This site on the anti-sigma factor antagonist from Lachnospiraceae posed a problem of mixed chemistry: a binder had to cover aromatic and aliphatic side chains on the target's strands while accommodating nearby histidines, lysines and a glutamate-rich tail. Every structure and binding outcome described here was computed, and none was measured.

Target sequence: MEYQIQENCLTVFMPKEVDHYSSEKIKQDADKLIQKKHIKHMIFDFKNTDFMDSSGIGVIMGRYRLLSIIGGEIWAVHVSERLKKTLLMSGVGKYIHVCEEEEVR

Starting nanobody (VHH) sequence: EVQLVESGGGLVQPGGSLRLSCAASGFTLSSHQMSWVRQAPGKGLEWIGRILPGNYLGYNPSLKSLVTISRDNSKNTLYLQMNSLRAEDTATYYCARDSSDPGRPFGIWGQGTTVTVSS

Backbone model:
Amino acid sequence: MEYQIQENCLTVFMPKEVDHYSSEKIKQDADKLIQKKHIKHMIFDFKNTDFMDSSGIGVIMGRYRLLSIIGGEIWAVHVSERLKKTLLMSGVGKYIHVCEEEEVR
Amino acid sequence: EVQLVESGGGLVQPGGSLRLSCAASGFTLSSHQMSWVRQAPGKGLEWIGRILPGNYLGYNPSLKSLVTISRDNSKNTLYLQMNSLRAEDTATYYCARDSSDPGRPFGIWGQGTTVTVSS
Repeated sequence: MEYQIQENCLTVFMPKEVDHYSSEKIKQDADKLIQKKHIKHMIFDFKNTDFMDSSGIGVIMGRYRLLSIIGGEIWAVHVSERLKKTLLMSGVGKYIHVCEEEEVR
Repeated sequence: EVQLVESGGGLVQPGGSLRLSCAASGFTLSSHQMSWVRQAPGKGLEWIGRILPGNYLGYNPSLKSLVTISRDNSKNTLYLQMNSLRAEDTATYYCARDSSDPGRPFGIWGQGTTVTVSS
């Protein structure tokens, strides 16, 4: 899994398929980095992601629960139209920022 | 404590360019979602674009070709570069730190800087 840290923000470059196996590894890696590097904010980058199941939703929500205690925020970026439907239908849009590269407001 | 101050507005001719600045104090700009928003006289708010931690950019599609958002972390300052300005770009321009609640309007605002595009 690929990660990037800038100041107190951890970016997770999500894999092509976010399934039970990859989700568990992301959870473990992210939790270690959050503690060691004093992470407050997270970005989940879906640029290369084709599929995500409910275990991926669990990873996102688990990190929300952890970081929201300290006022942290989470963004999902480069979200395809298909993944946007998955994220919004799961209800995570109430808790995390679901972003597209171009938005209309 | 927390403050955003826009500057760089003024009178510019059609076709001209202008760079606006937003100086932040009381918080680290690069750790937050920051947006540029404008309001033309008598109109509602129009979102221009945003920058996230990690330099992820997003723009209003109708303005994407005309604007560029950037950030200088060493100066804790956000920028909006505007090109090929038209009379319809006359507005007060604000930078904002987005609300921590998804889907909600902006939380912290600057006082704005006025751009007038006129001959």

Residues were numbered sequentially along each chain, without an antibody numbering scheme. Each round made substitutions in the template, the best nanobody so far, and was judged against it.

Round 1 made Q33L in CDR1, and predicted affinity decreased sharply. The glutamine had both rested against the target's W75 and hydrogen-bonded to it, whereas the leucine variant could not be placed reliably. Leucine's side chain cannot form hydrogen bonds, which suggested that hydrophobic contact alone was insufficient here.

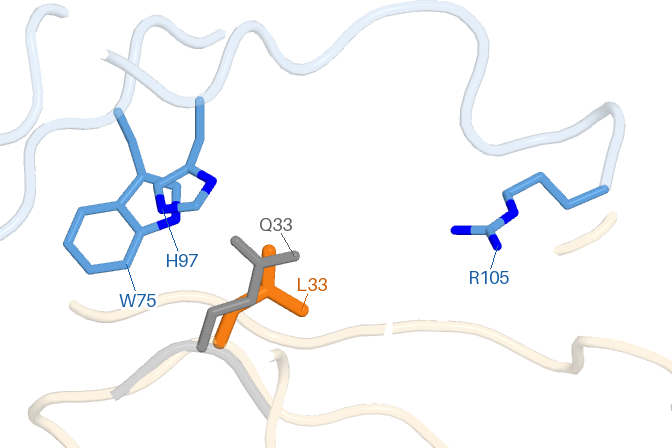
Q33L beside target W75, H97 and R105, with the old side chain gray, the new one orange and target residues blue. Here and below, any dashes link polar atoms that lie close in one sampled model; only those that persist from model to model count as bonds in the text.

Round 2, Y56T in CDR2, brought a large decrease in predicted affinity. The tyrosine had lain across target T11, I43, D45, V77 and H78, with a hydrogen bond to D45. No dependable binding mode emerged with threonine, which retains a hydroxyl but was probably too short to span this patch.

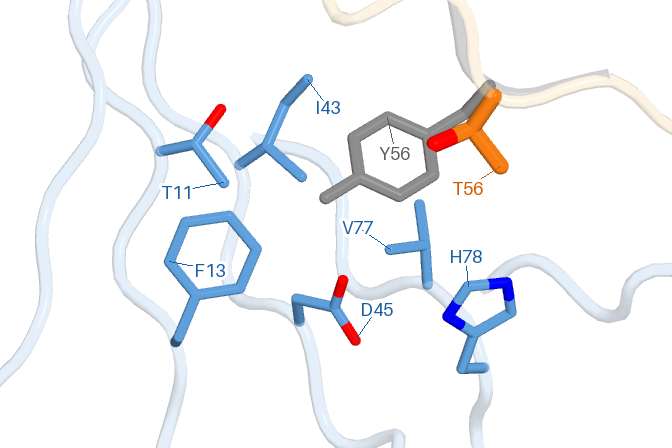
Y56T with target T11, I43, D45, V77 and H78.

With S31D in CDR1, round 3 increased predicted affinity. Serine had hydrogen-bonded to target E7 and N8 and, through its backbone, to H41. Aspartate bonded to H41 and formed a salt bridge with target K40, a plausible source of the gain. The nanobody also shifted, bringing its L52, P53 and N55 against target I43, H41 and Q6, respectively, while giving up contacts with E7, E73 and E103. S31D entered the template.

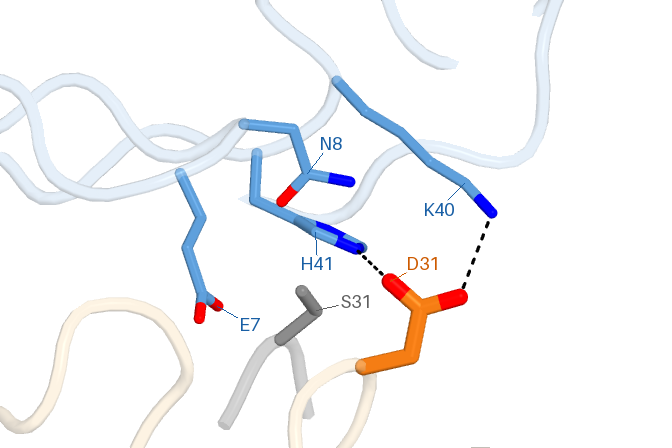
S31D among target E7, N8, K40 and H41.

Round 4 tried Q33E, and predicted affinity decreased steeply. Glutamine had still been hydrogen-bonded to target W75, but the variant had no trustworthy pose. Since glutamate is nearly the same shape, the likely difficulty was its negative charge in this template's surroundings.

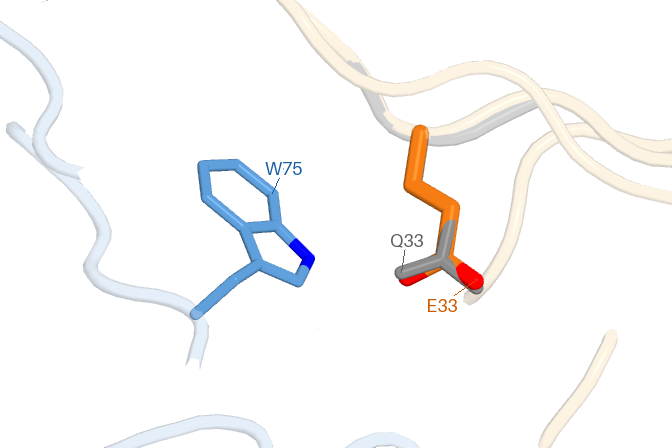
Q33E next to target W75.

Round 5 combined P53V, Y56N and L57R in CDR2 and greatly decreased predicted affinity. The proline had nestled against target C9, H41 and W75, the tyrosine had covered the patch around D45, and the leucine had lacked a consistent partner. The variant could not be positioned with confidence. Removing two interface rings was a likely cause, although no single substitution could be blamed.

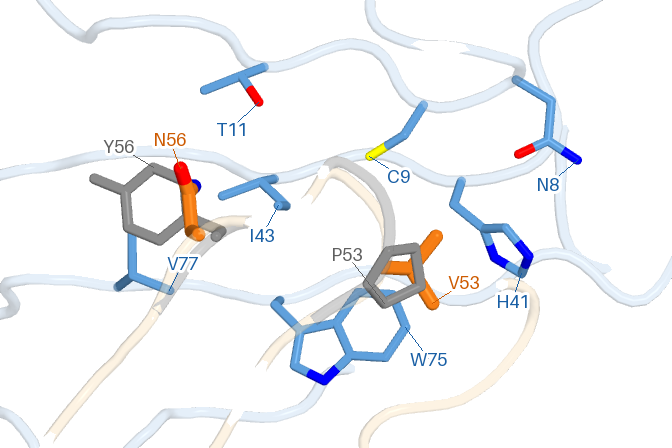
Y56N and P53V with target C9, H41, I43, W75 and V77.

D31I, in round 6, caused a large decrease in predicted affinity. Isoleucine leaned on target H41 but offered neither the hydrogen bond to it nor the salt bridge to K40. The nanobody shifted, regaining a hydrogen bond to target E7 and losing the three CDR2 contacts acquired in round 3. This polar edge appeared to suit a carboxylate better than a branched hydrocarbon.

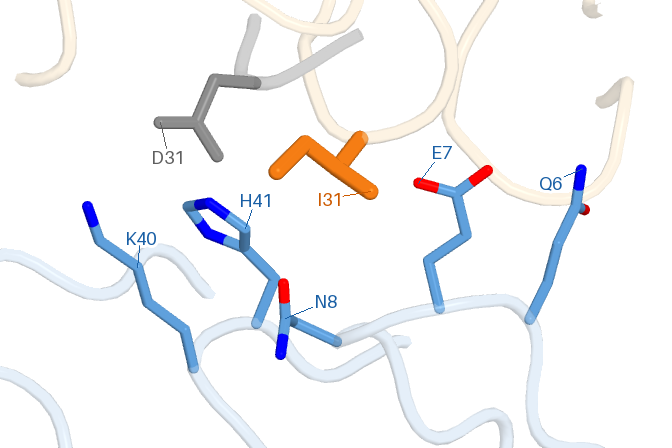
D31I near target E7, N8, K40 and H41.

Round 7 made D101Q in CDR3, and predicted affinity increased. Aspartate had only grazed target H97. Glutamine lay against I96 and H97 and hydrogen-bonded to the backbone of Y95, while the binder's P61 gained contact with target E103. The extra reach and an amide able to donate a hydrogen bond probably helped, and the substitution was kept.

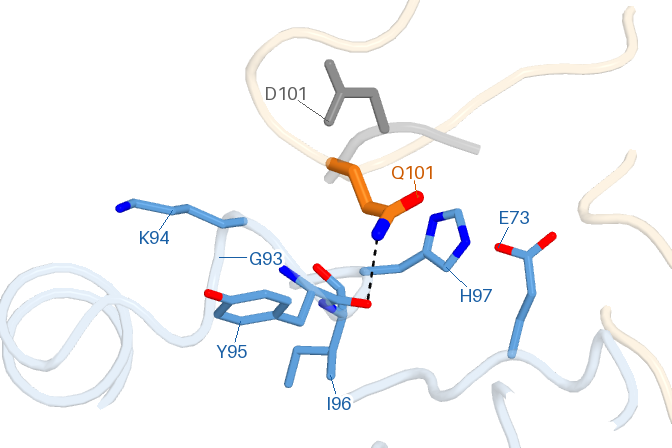
D101Q alongside target K94, Y95, I96 and H97.

In round 8, H32S in CDR1 decreased predicted affinity. Neither side chain touched the target consistently, so the contacts did not explain the loss.

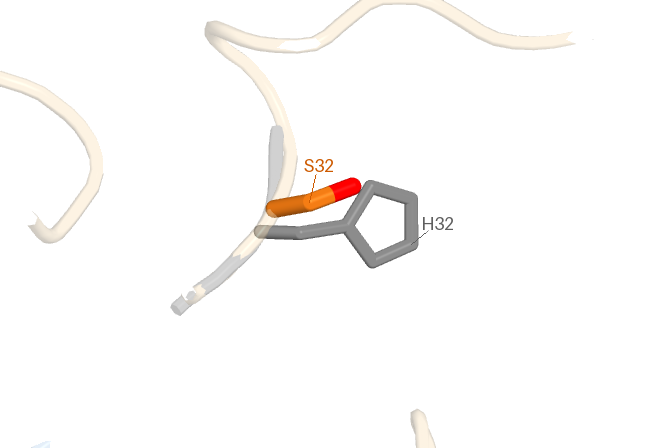
H32S, with no target residue close enough to be drawn.

G107D in CDR3 left predicted affinity essentially unchanged in round 9. Neither residue engaged the target steadily, although the binder's P61 lost contact with target E103. The template kept its glycine.

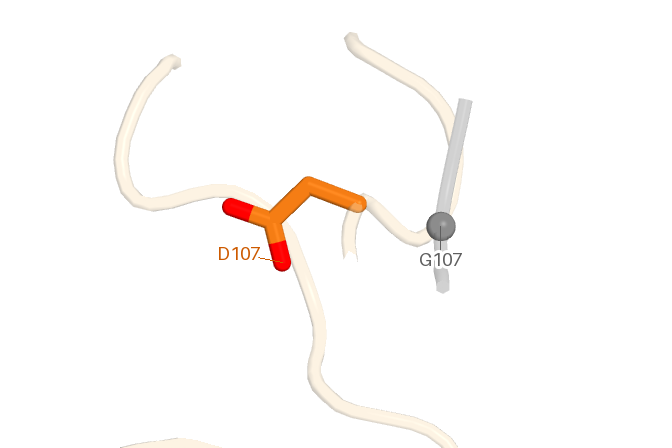
G107D, with no target residue within drawing distance.

Round 10 combined Q33E with the CDR3 substitutions D98R and G107D, and predicted affinity increased. E33 preserved glutamine's packing and hydrogen bond with target W75. R98 brushed target H97 and E103, where aspartate had made no lasting contact, and D107 remained without a partner. Elsewhere, the binder's S100 gained a hydrogen bond to target E73, and its P61 parted from E103.

All three substitutions entered the template. Because Q33E alone had been very damaging and G107D alone neutral, the result pointed to cooperation: exchanging an acid for arginine at position 98 may have made the charge on E33 tolerable near the target's acidic tail. D98R was never tested alone.

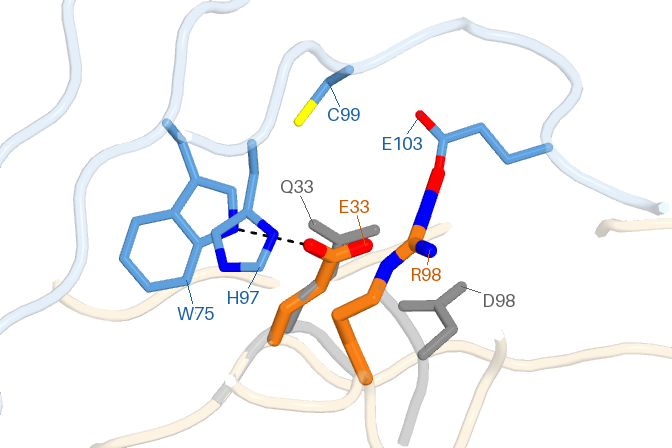
Q33E and D98R with target W75, H97, C99 and E103.

Round 11, R98G, decreased predicted affinity sharply. The nanobody adopted a different pose, in which position 98 skimmed target N8 instead of H97 and E103. Arginine's faint contacts hardly accounted for so large an effect, which was more consistent with a role in charge balance or loop support.

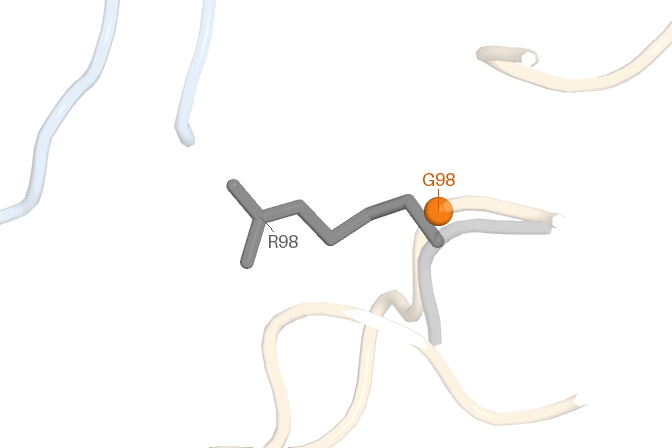
R98G, with no target residue near enough to appear.

Round 12 joined D31G, L52V and G103H, one in each CDR, for a large decrease in predicted affinity. G31 held target H41 through its backbone but lost the K40 salt bridge, and the shorter V52 touched target W75 without reaching I43. H103 turned a glancing contact with target G93 into a hydrogen bond to its backbone and also met K94. Such gains apparently could not offset the losses, which included CDR2 contacts with target Q6, H41 and H78, but the individual effects were not separable.

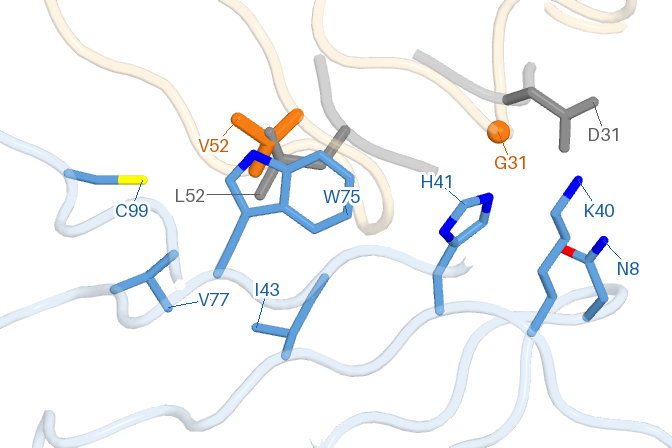
D31G and L52V with target K40, H41, I43 and W75.

In round 13, R98T greatly decreased predicted affinity. Arginine's light contact with target H97 and E103 gave way to a complex too uncertain to interpret. A short, neutral threonine presumably could supply neither its charge nor its reach.

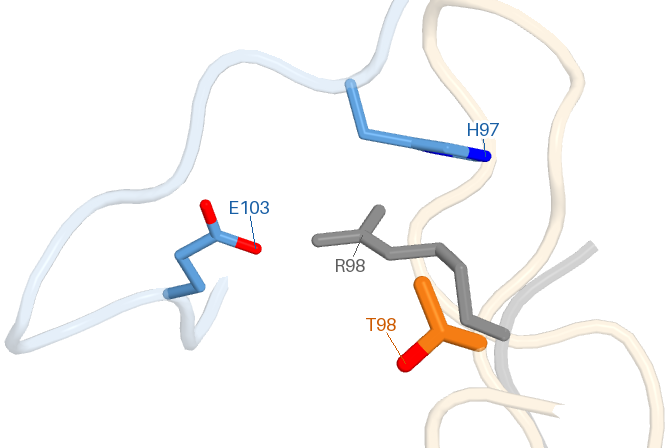
R98T near target H97 and E103.

Round 14 introduced G54K in CDR2, and predicted affinity decreased steeply. Glycine had sat just within reach of target Q6, E7 and C9, and no reliable placement was found with lysine. A long side chain may have crowded this close approach or disfavored a turn that glycine adopts easily.

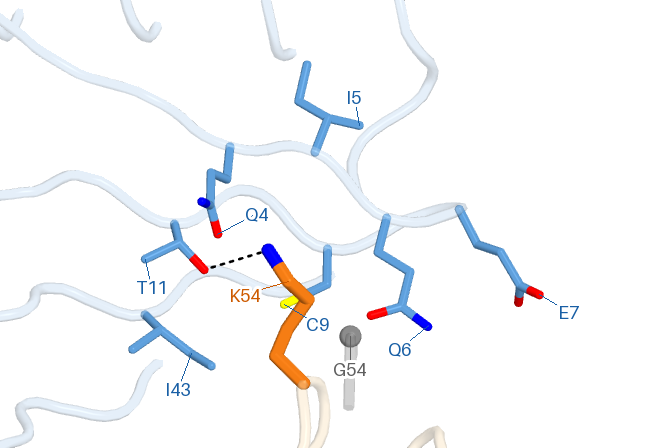
G54K facing target Q6, E7 and C9.

A large decrease in predicted affinity followed G54T, S99T and P102A in round 15. T54 pressed more closely on target Q6 and C9, and position 99 in CDR3 stayed marginal. A102 retained target K94 and Y95 but lost proline's contacts with I96 and H97. The binder's D31 salt bridge also disappeared, along with P53 and N55 contacts to target C9 and Q6. Either a disturbed CDR2 or a smaller, more flexible CDR3 tip could have contributed.

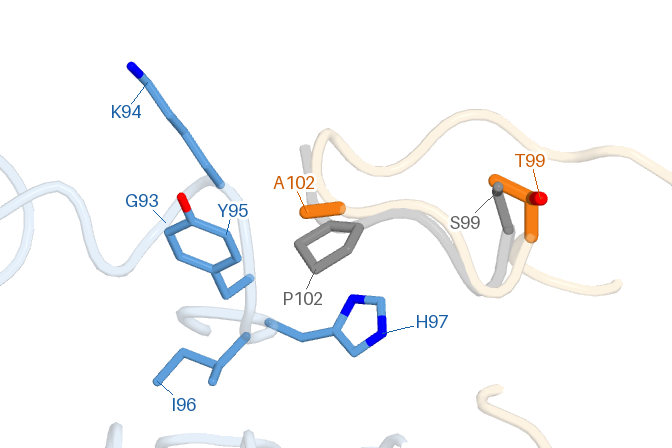
P102A and S99T with target K94, Y95, I96 and H97.

Round 16 made G54A, Q101V and P105G, which together decreased predicted affinity. Alanine settled against target C9, yet the binder again lost its salt bridge to K40 and the contact between its N55 and target Q6. Q101 had only grazed target H97 in this template, as valine did, and position 105 in CDR3 had no regular partner. The losses shared with round 15 hinted that a side chain at position 54 displaced its neighbors, though neither round isolated it.

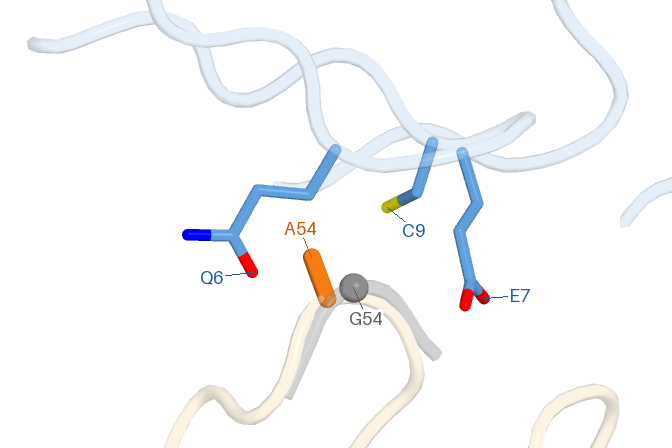
G54A beside target Q6, E7 and C9.

With R98N in round 17, predicted affinity decreased sharply. No credible pose replaced the one in which arginine had bordered target H97 and E103. Three different neutral residues had now fared badly here, strengthening the inference that this template depended on arginine's charge or length.

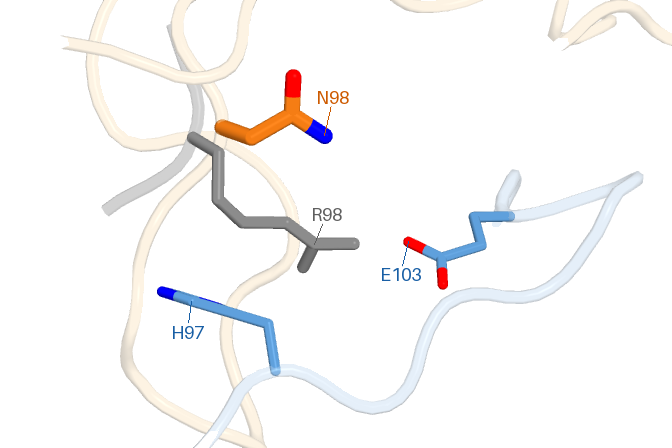
R98N with target H97 and E103.

Round 18 altered CDR2 with R50K, N55S and Y56Q, and predicted affinity decreased. Lysine kept arginine's contact with target C99 and salt bridge to E103 but lost its hydrogen bond to the E100 backbone. S55 scarcely reached target Q6. Q56 still met target I43 and hydrogen-bonded to D45, but left T11, V77 and H78 uncovered. Each replacement seemed to do only part of its predecessor's job, and none was kept.

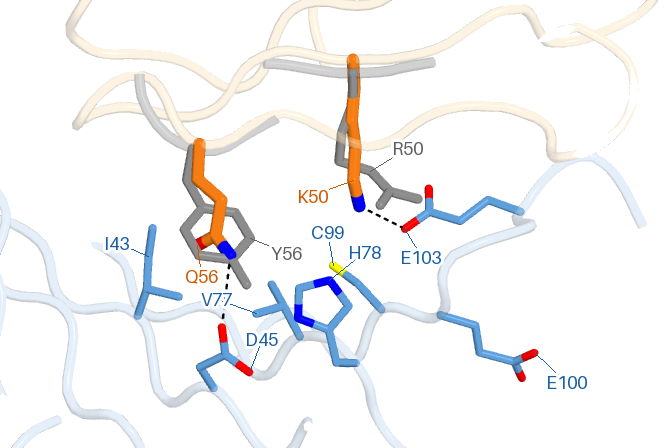
Y56Q and R50K with target I43, D45, H78, E100 and E103.

The best design was the round 10 template, carrying S31D, Q33E, D98R, D101Q and G107D. Its predicted affinity was far higher than that of the starting nanobody, and its interface was modelled with confidence.

Final sequence: EVQLVESGGGLVQPGGSLRLSCAASGFTLSDHEMSWVRQAPGKGLEWIGRILPGNYLGYNPSLKSLVTISRDNSKNTLYLQMNSLRAEDTATYYCARRSSQPGRPFDIWGQGTTVTVSS

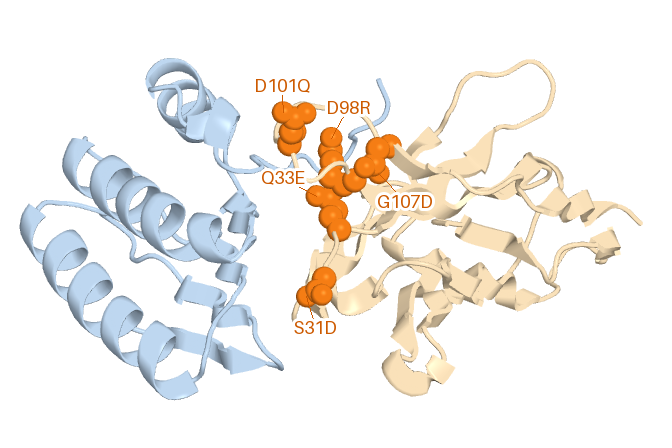
The whole final complex, with the target pale blue, the binder pale orange and side chains that differ from the start as orange spheres.

Overall, the predictions favored a binder that covered the target's strands with CDR2: tyrosine at 56 to span the patch and hydrogen-bond to D45 and H78, and leucine at 52 and proline at 53 against W75. They also favored a hydrogen-bonding partner for W75 at binder position 33, either glutamine or, when accompanied by R98, glutamate. Around this center, the preferred design matched charges, pairing binder D31 with target K40, R50 with target E103 and framework R71 with target E7. In CDR3, P102 lay along target K94 to H97, and glutamine was preferred to aspartate at 101. The predictions argued against hydrophobic replacements at 31 or 33, smaller residues at 56, adding a side chain at 54 and introducing E33 without R98. They also cautioned against treating H32 or R98 as dispensable simply because they made little contact with the target.